# Fitting a nanobody to ribosome-binding factor A

How does a binder grip a surface where exposed backbone, charged side chains and aromatic rings lie side by side? This site on ribosome-binding factor A, from a Deltaproteobacteria bacterium, poses that problem where a helix ends and runs into a loop. Burying polar groups costs them their bonds to water, while oily groups need a close fit.

Target sequence: MSKLRAKRVSDLIKEETARIIQKNIKDPRVGFTTVTGAEVSSDLRYAKIFYTVFGDESVREGTREGLKSAKPYIRRELAKIMSTKVVPHLTFVYDISIERGQRLEDLINRTTTDEND

Starting nanobody (VHH): QVQLQESGGGLVQAGESLRLSCAASGGTSSLVAMGWFRQAPGKEREFVASIKISNGFTYAMDFVKGRFTISRDNSKNTLYLQMNSLKPEDTAVYYCAAQRGFRNPVLVENYDYWGQGTQVTVSS

Folding the sequences together gives this model.
């Protein structure tokens, strides 16, 4: 599969998964979830869906469990809009890049505000 | 075009309760979340609580947890804020707001539609 086709499929999965989570997931454990990206394997058999959720660790864990439970439903909904013969199996991955950005800001603030910490 | 109309504000004594309502009309099927904000004189508008329309998940700030309850009547497209054990510090204009796409619910800039506001005044 070409890099351009892989990118188009990943963008489709990202956009449609975000819509499904926003509009169709009824599990009350799923918090304010933002889909930040998607990656698909070259054979289209597997996809990682990167996400963040607003809230504390309890909200994050509840959202993780709710999304895991919703995987078969989300995959069926994706199958309706994908033009491929293969619909990927989904894995939801918490997007640590936001935490990395927050940690960098914290480090910069310490350097400028309190040199001894 | 989505329109939000708050009601239920007024003057109450500390310790009393008040229920705010927000009627949503227009193209409300586009909405994914609703919330309440408040603005005290001389302060910035601040987040109070929000609810996801699809599943009823709620989030509220710590300063109101246990006292304020957000809820929604799906059949009437009406958002509520039940405010118990009111304090003078709760005095503010309360605003209803709605999102078309999920974004961080505590940020004012992430809400696409706003009501006109309703005044809540809590006397000591």
């Amino acid at each position: 599969m070409s890099k351009l086709r892989a990118k188009r499929v990943s963008d489709l999965i990202k956009e449609e998964t975000a819509r499904i989570i926003q509009k169709n997931i009824k599990d009350p454990r799923v918090g304010f979830t933002t889909v930040t990206g998607a990656e698909v394997s070259s054979d289209l058999r597997y996809a990682k869906i990167f996400y963040t959720v607003f809230g504390d660790e309890s909200v994050r864990e509840g959202t993780r469990e709710g999304l895991k439970s919703a995987k078969p439903y989300i995959r069926r909904e994706l199958a309706k809009i994908m033009s491929t013969k293969v619909v990927p199996h989904l894995t939801f991955v918490y997007d640590i890049s936001i935490e990395r950005g927050q940690r960098l800001e914290d480090l910069i603030n310490r350097t400028t505000t309190d040199e001894n910490d | 075009q989505v329109q939000l109309q708050e009601s239920g504000g007024g003057l109450v004594q500390a310790g009393e309760s008040l229920r705010l309502s927000c009627a949503a009309s227009g193209g409300t099927s586009s909405l994914v979340a609703m919330g309440w904000f408040r603005q005290a004189p001389g302060k910035e508008r601040e987040f109070v609580a929000s609810i996801k329309i699809s599943n009823g998940f709620t989030y509220a700030m710590d300063f109101v947890k246990g006292r304020f309850t957000i809820s929604r009547d799906n059949s009437k497209n009406t958002l509520y804020l039940q405010m118990n054990s009111l304090k003078p510090e709760d005095t503010a204009v309360y605003y209803c707001a709605a999102q078309r796409g999920f974004r961080n619910p505590v940020l004012v800039e992430n809400y696409d539609y706003w009501g006109q506001g309703t005044q809540v005044t809590v006397s000591s």

All structures and outcomes here are computed, and none has been checked by experiment. Residues are numbered sequentially along each chain, without an antibody numbering scheme. Substitutions are always in the binder, whose binding loops are CDR1, CDR2 and CDR3. Each design is built on and compared with the best design so far, initially the starting nanobody.

## The target's loop and aromatic patch

Binder S50, in CDR2, rests against target F32. Does S to V at position 50 send predicted binding up, down or nowhere? Essentially nowhere, so serine stays. Valine also touches F32. Elsewhere, binder V32 gains contact with target Q22, and binder S54 loses its hydrogen bond to target I25. Either small side chain seems to fit here.

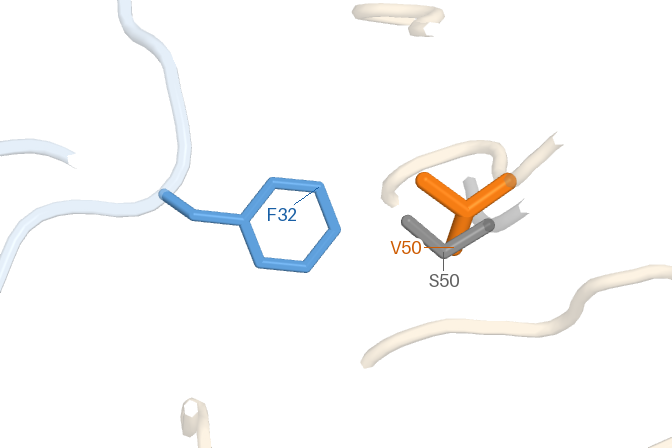
S to V at position 50 beside target F32, with the old side chain gray, the new one orange and target residues blue. Dashes in these pictures mark polar contacts in a single prediction; the text goes by what most predictions agree on, which may be fewer bonds.

Binder N55, in CDR2, lies against target K26, D27 and P28 and hydrogen-bonds to the backbone of D27 and V30. Would N to E at position 55 be a gain or a loss? A large predicted loss, and the model cannot place the binder with confidence. Asparagine's amide can donate hydrogen bonds, whereas glutamate's carboxylate cannot, and it probably brings negative charge close to target D27.

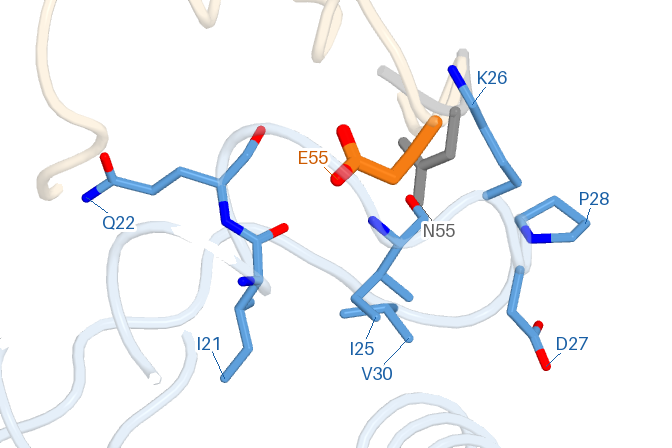
N to E at position 55, laid onto the earlier pose, near target K26, D27, P28 and V30.

Binder F57, in CDR2, covers target V30, G31, F32 and V59, while P105, in CDR3, touches target F32 and F54. Do F to Y at position 57 and P to Y at position 105 make the binder stick better? No, predicted binding is far worse, with no reliable pose. An added hydroxyl may suit the oily patch poorly, or a large ring may not fit where proline sits. This design cannot separate the two.

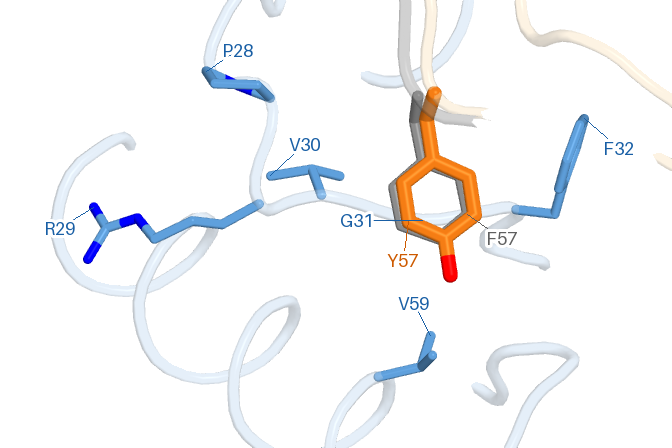
F to Y at position 57, with target residues including V30, G31, F32 and V59.

Binder V106, in CDR3, touches target F54. Would V to I at position 106 outcompete the best design so far? Plausibly not, as they are evenly matched in the prediction, and valine stays. Isoleucine meets the same ring, and its extra carbon finds no new partner.

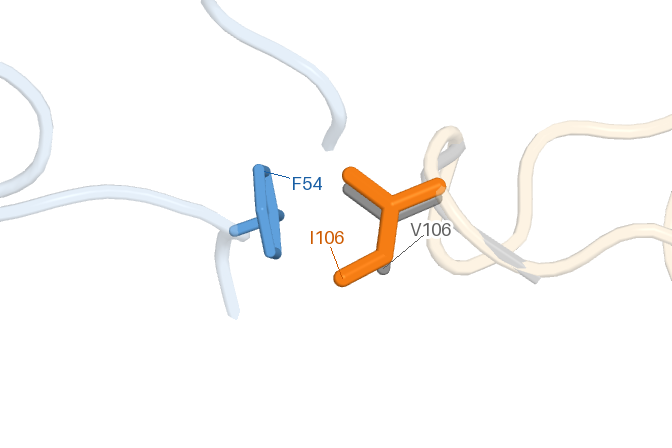
V to I at position 106 beside target F54.

Binder F57 and P105 both flank target F32. Is F to Y at position 57, with P to V at position 105, positive, negative or null for affinity? Negative, the model predicts. Y57 lacks the contact with target V30, and V105 no longer reaches target F54. Binder K52 loses its hold on target G31, and binder A33 leaves target F32 as binder Y59 meets it.

The setback is milder than with Y105, so valine appears the less disruptive replacement there. The tyrosine at 57 has no separate test.

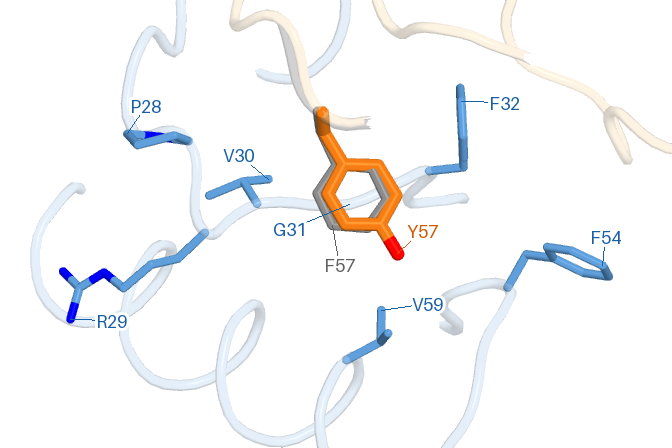
F to Y at position 57, with target residues including V30, G31, F32, F54 and V59.

Binder N55 bonds to the backbone of target D27 and V30. Does N to D at position 55 bind more tightly or more loosely? Much more loosely in the prediction, and no dependable pose emerges. Aspartate is almost the same shape as asparagine, so glutamate's length alone is unlikely to explain its result. Both acids remove a hydrogen-bond donor and add negative charge.

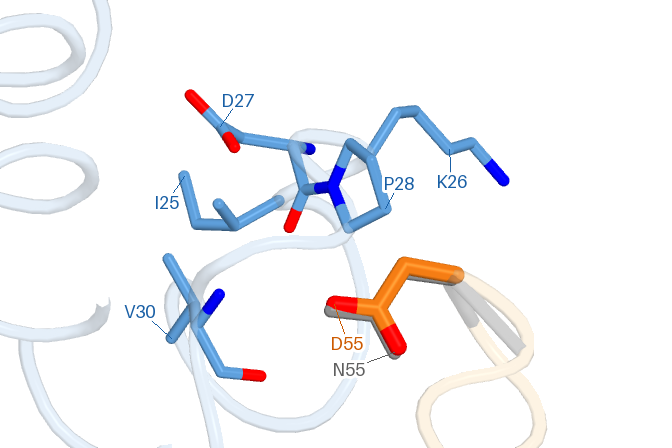
N to D at position 55, laid onto the earlier pose, near target K26, D27, P28 and V30.

Binder A33, in CDR1, touches target F32, and binder Y59, in CDR2, touches target F54. Which way does binding move with A to W at position 33 and Y to W at position 59? Sharply down in the model, which finds no convincing placement. Crowding is plausible, especially where tryptophan replaces a mere methyl group, but either substitution could be responsible.

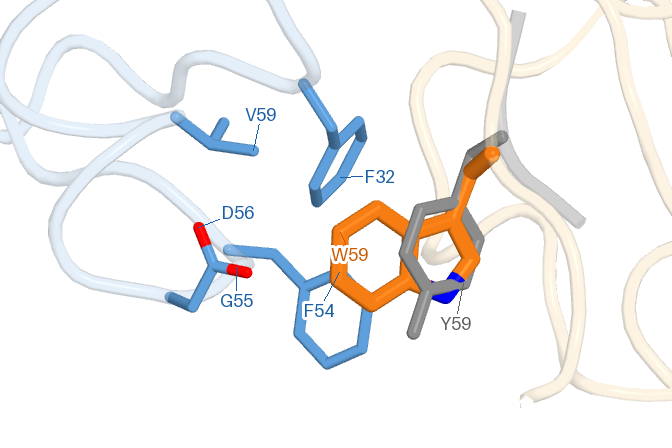
Y to W at position 59, with target F32, F54, G55, D56 and V59.

## CDR3 and the end of the target's helix

Binder R100, in CDR3, only grazes target Q22. Is R to S at position 100 a gain or a loss? Neither, by prediction, so arginine stays. Serine makes no lasting contact with the target, which suggests that the long charged side chain contributes little to the interface.

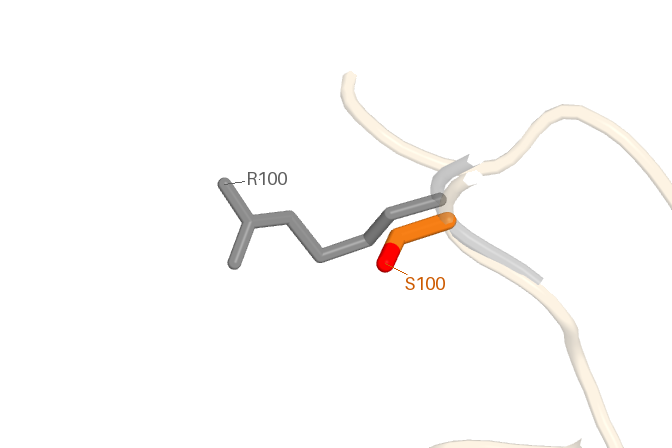
R to S at position 100, with no target residue close enough to draw.

Binder K52, in CDR2, lies on target G31 and F32 and hydrogen-bonds to the backbone of V30 and G31. Binder G101, in CDR3, brushes target Q22. Do K to R at position 52 and G to K at position 101 help the binder stick? Yes, predicted binding improves, and both substitutions are carried forward.

R52 keeps lysine's contacts and adds hydrogen bonds to the backbone of target I21 and Q22. K101 still only brushes Q22, and binder A33 loses contact with target F32. Arginine's broad guanidinium group can donate bonds in several directions, which should suit the free carbonyls at a helix end. That is the likelier explanation, though neither substitution is tested alone.

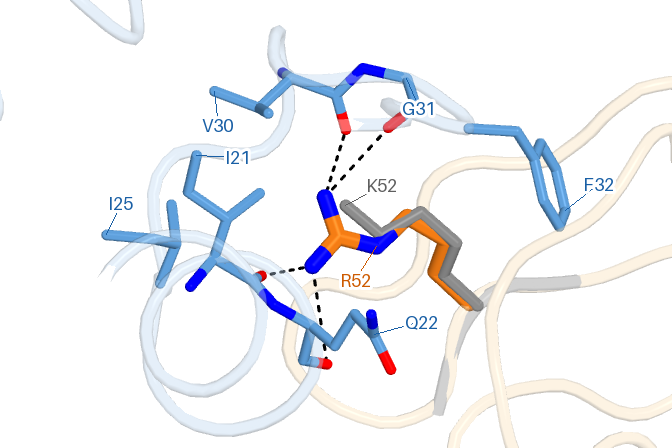
K to R at position 52, with target I21, Q22, I25, V30, G31 and F32.

Binder R103 and L107, both in CDR3, have no persistent contact with the target. Would R to L at position 103 with L to A at position 107 outcompete the best design so far? Plausibly it would: the prediction is better, and both are kept. Neither new residue makes a lasting target contact, so the contacts do not explain the gain. An effect on the shape of CDR3 is possible.

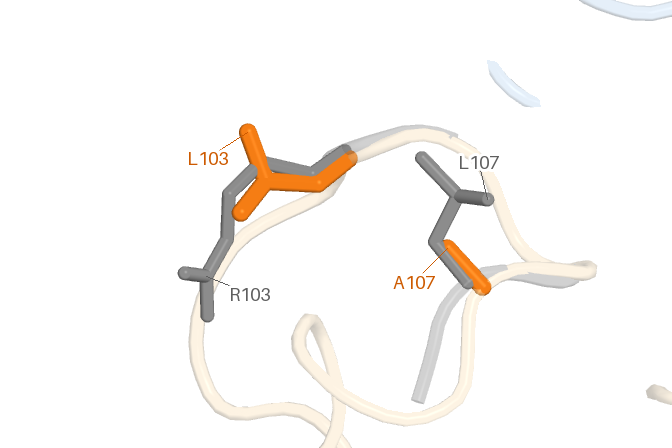
R to L at position 103 and L to A at position 107, with no target residue close enough to draw.

## Contacts around target K23 and F54

Binder S54, in CDR2, touches target K23 and bonds to the backbone of I25, while binder Y59 meets target F54. How do S to M at position 54 and Y to H at position 59 rate for affinity? Strongly negative in the prediction, with the binder's placement uncertain. Methionine is bulkier than serine and lacks its hydroxyl, and histidine offers a smaller, more polar ring than tyrosine. Either could matter.

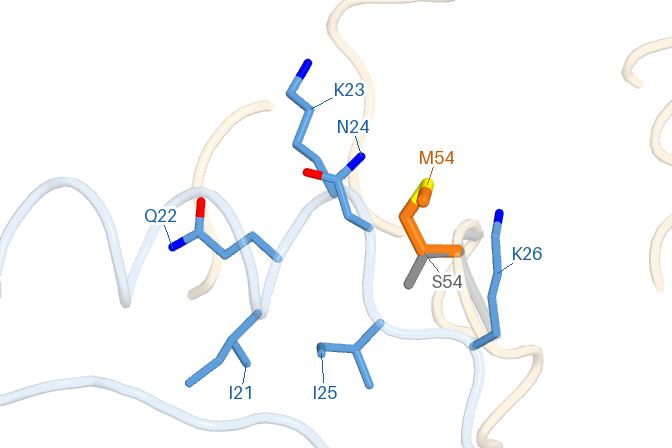
S to M at position 54, laid onto the earlier pose, near target Q22, K23, N24 and I25.

Binder V32, in CDR1, sits against target Q22 and K23, and binder N55 bonds to the target loop's backbone. Is binding tighter or looser with V to Q at position 32 and N to I at position 55? Far looser, the model predicts, and it settles on no trustworthy pose. Like the acids, isoleucine has no side-chain donor. That fits a need for asparagine's amide, although the glutamine may also contribute.

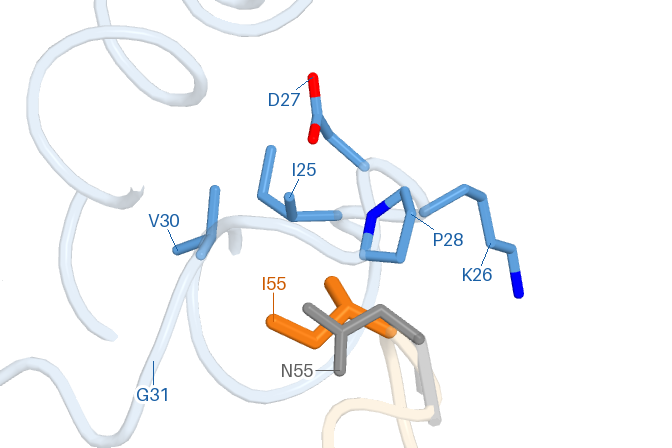
N to I at position 55, laid onto the earlier pose, near target K26, D27, P28 and V30.

Binder S30, in CDR1, just skims target K23, and binder V106 touches target F54. Does binding go up, go down or stay flat with S to V at position 30 and V to W at position 106? Predicted binding goes a long way down. The new residues keep much the same contacts, while binder S54 loses touch with target K23. Tryptophan's bulk might shift the fit, but the contacts hardly explain so large a drop, and the valine cannot be cleared.

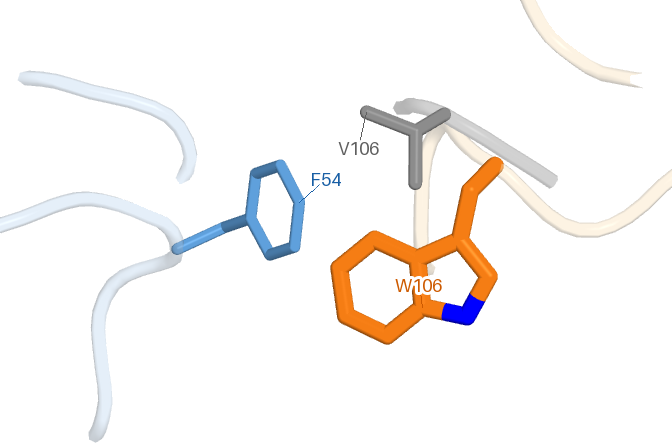
V to W at position 106 beside target F54.

## The surface around target F32

In the best design so far, binder F102, in CDR3, lies against target Q22, F32 and T33. Would F to L at position 102 be a gain or a loss? A predicted gain, and leucine is carried forward. It touches the same residues, and its backbone hydrogen-bonds to target Q22. A smaller, more flexible hydrophobic side chain may settle more easily between helix and strand.

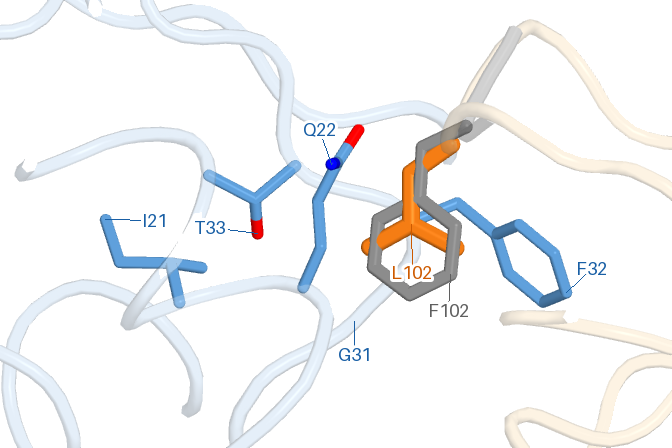
F to L at position 102, with target I21, Q22, G31, F32 and T33.

Binder S50 touches target F32, and binder F57 spans target V30, G31, F32 and V59. Do S to N at position 50 and F to E at position 57 improve the grip? No, the predicted grip is much weaker, and the pose becomes unreliable. Trading an aromatic ring for a charge on a hydrophobic patch is probably costly, though asparagine could also crowd position 50.

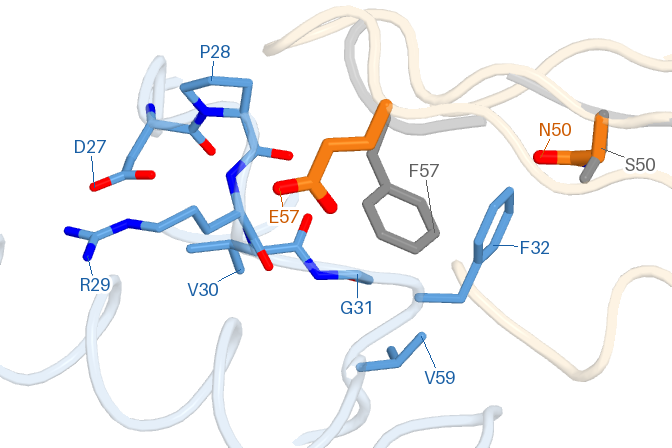
F to E at position 57 and S to N at position 50, laid onto the earlier pose, near target V30, G31, F32 and V59.

Binder L102 contacts target Q22, F32 and T33, and binder V106 contacts target F54. Would L to F at position 102 with V to P at position 106 outcompete the best design so far? Plausibly it would lose, since its predicted binding is worse. Both positions keep their contacts, but binder A33 and P105 leave target F32 as binder Y59 meets it.

The decline agrees with the earlier preference for leucine, while proline's share is unknown. F102 makes the backbone bond to target Q22 here too, so that bond alone is unlikely to explain leucine's advantage.

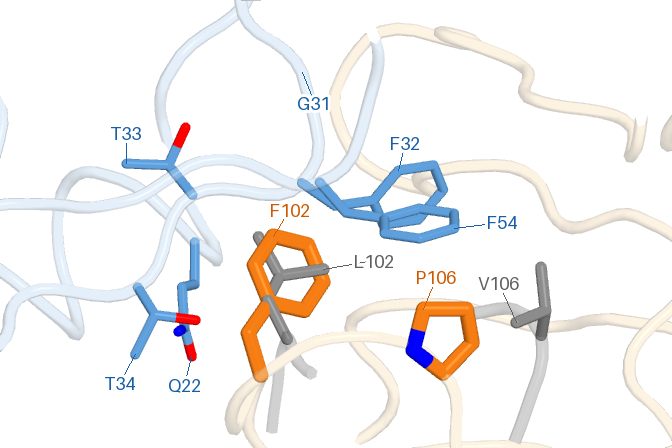
L to F at position 102 and V to P at position 106, with target residues including Q22, F32, T33 and F54.

Binder V106 leans on target F54. Is V to S at position 106 positive, negative or null for predicted affinity? Null, most likely, and valine stays. Serine still touches F54, and binder Y59 picks up contacts with target G55 and V59. With isoleucine also tolerated, this position appears not to depend on an exact hydrophobic fit.

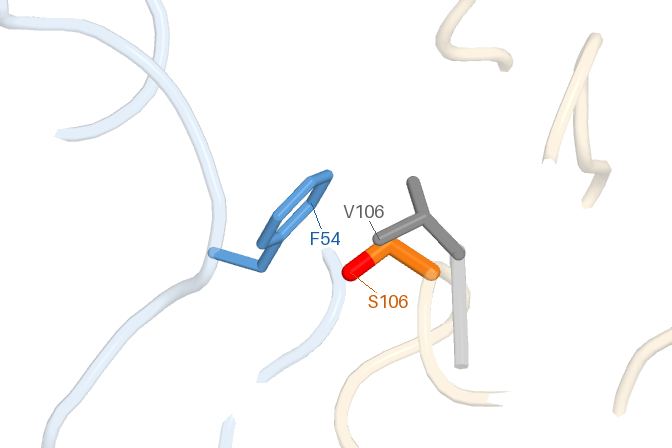
V to S at position 106 beside target F54.

Binder R52 now bonds to the backbone of target I21, V30 and G31 and lies on G31 and F32, while binder V106 touches target F54. Do R to E at position 52 and V to I at position 106 tighten or loosen binding? They loosen predicted binding greatly, leaving no credible pose. Isoleucine alone made little difference in an earlier design, so suspicion falls on glutamate, which cannot donate hydrogen bonds to backbone carbonyls as lysine and arginine can.

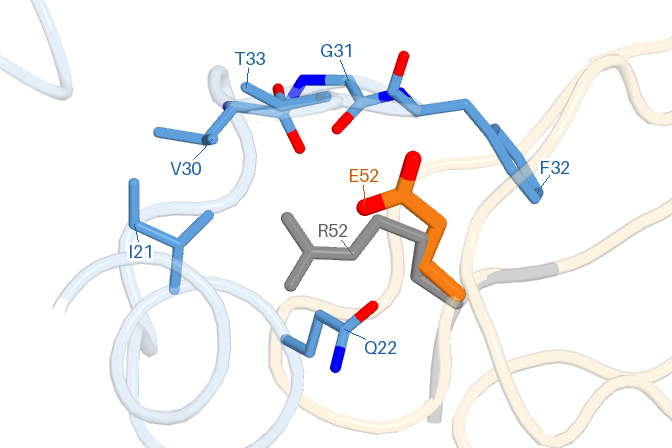
R to E at position 52, laid onto the earlier pose, near target I21, Q22, V30, G31 and F32.

## What this target asks of a binder

The best design overall carries K to R at position 52, G to K at position 101, F to L at position 102, R to L at position 103 and L to A at position 107. Its predicted binding is far better than the starting nanobody's, and its interface is modelled with confidence.

Final sequence: QVQLQESGGGLVQAGESLRLSCAASGGTSSLVAMGWFRQAPGKEREFVASIRISNGFTYAMDFVKGRFTISRDNSKNTLYLQMNSLKPEDTAVYYCAAQRKLLNPVAVENYDYWGQGTQVTVSS

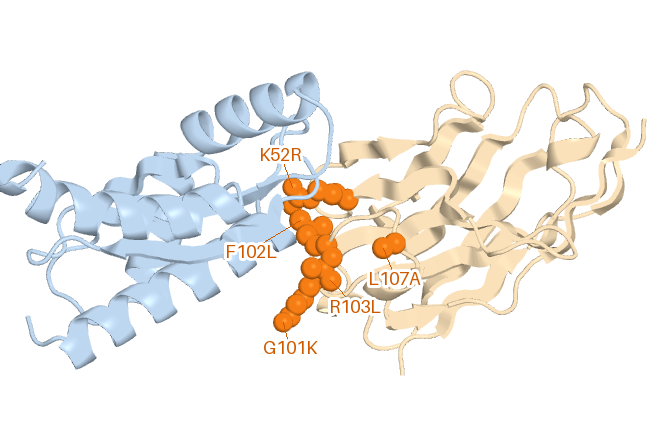
The whole final complex, with the target pale blue, the binder pale orange and side chains that differ from the start as orange spheres.

The predictions favor hydrogen-bond donors in CDR2 facing the target's exposed backbone. Binder N55 has the clearest support, since either acid alone causes a large predicted loss. Binder R52 links the helix end to the loop, and S54 adds a bond to target I25, though both are judged only from paired substitutions.

Beside these bonds, the predictions favor compact packing around target F32 and F54. Leucine is preferred to phenylalanine at binder position 102. The best design retains F57, Y59 and P105, with small residues at 33 and 50, although the paired substitutions leave their individual importance uncertain. Serine or valine serves at 50, serine can replace arginine at 100, and valine, isoleucine or serine serves at 106.

Above all, the predictions argue against acids at binder position 55, and probably at 52 and 57. They also counsel caution with added bulk at 33, 54, 105 and 106, where the largest replacements all belong to designs with much weaker predicted binding.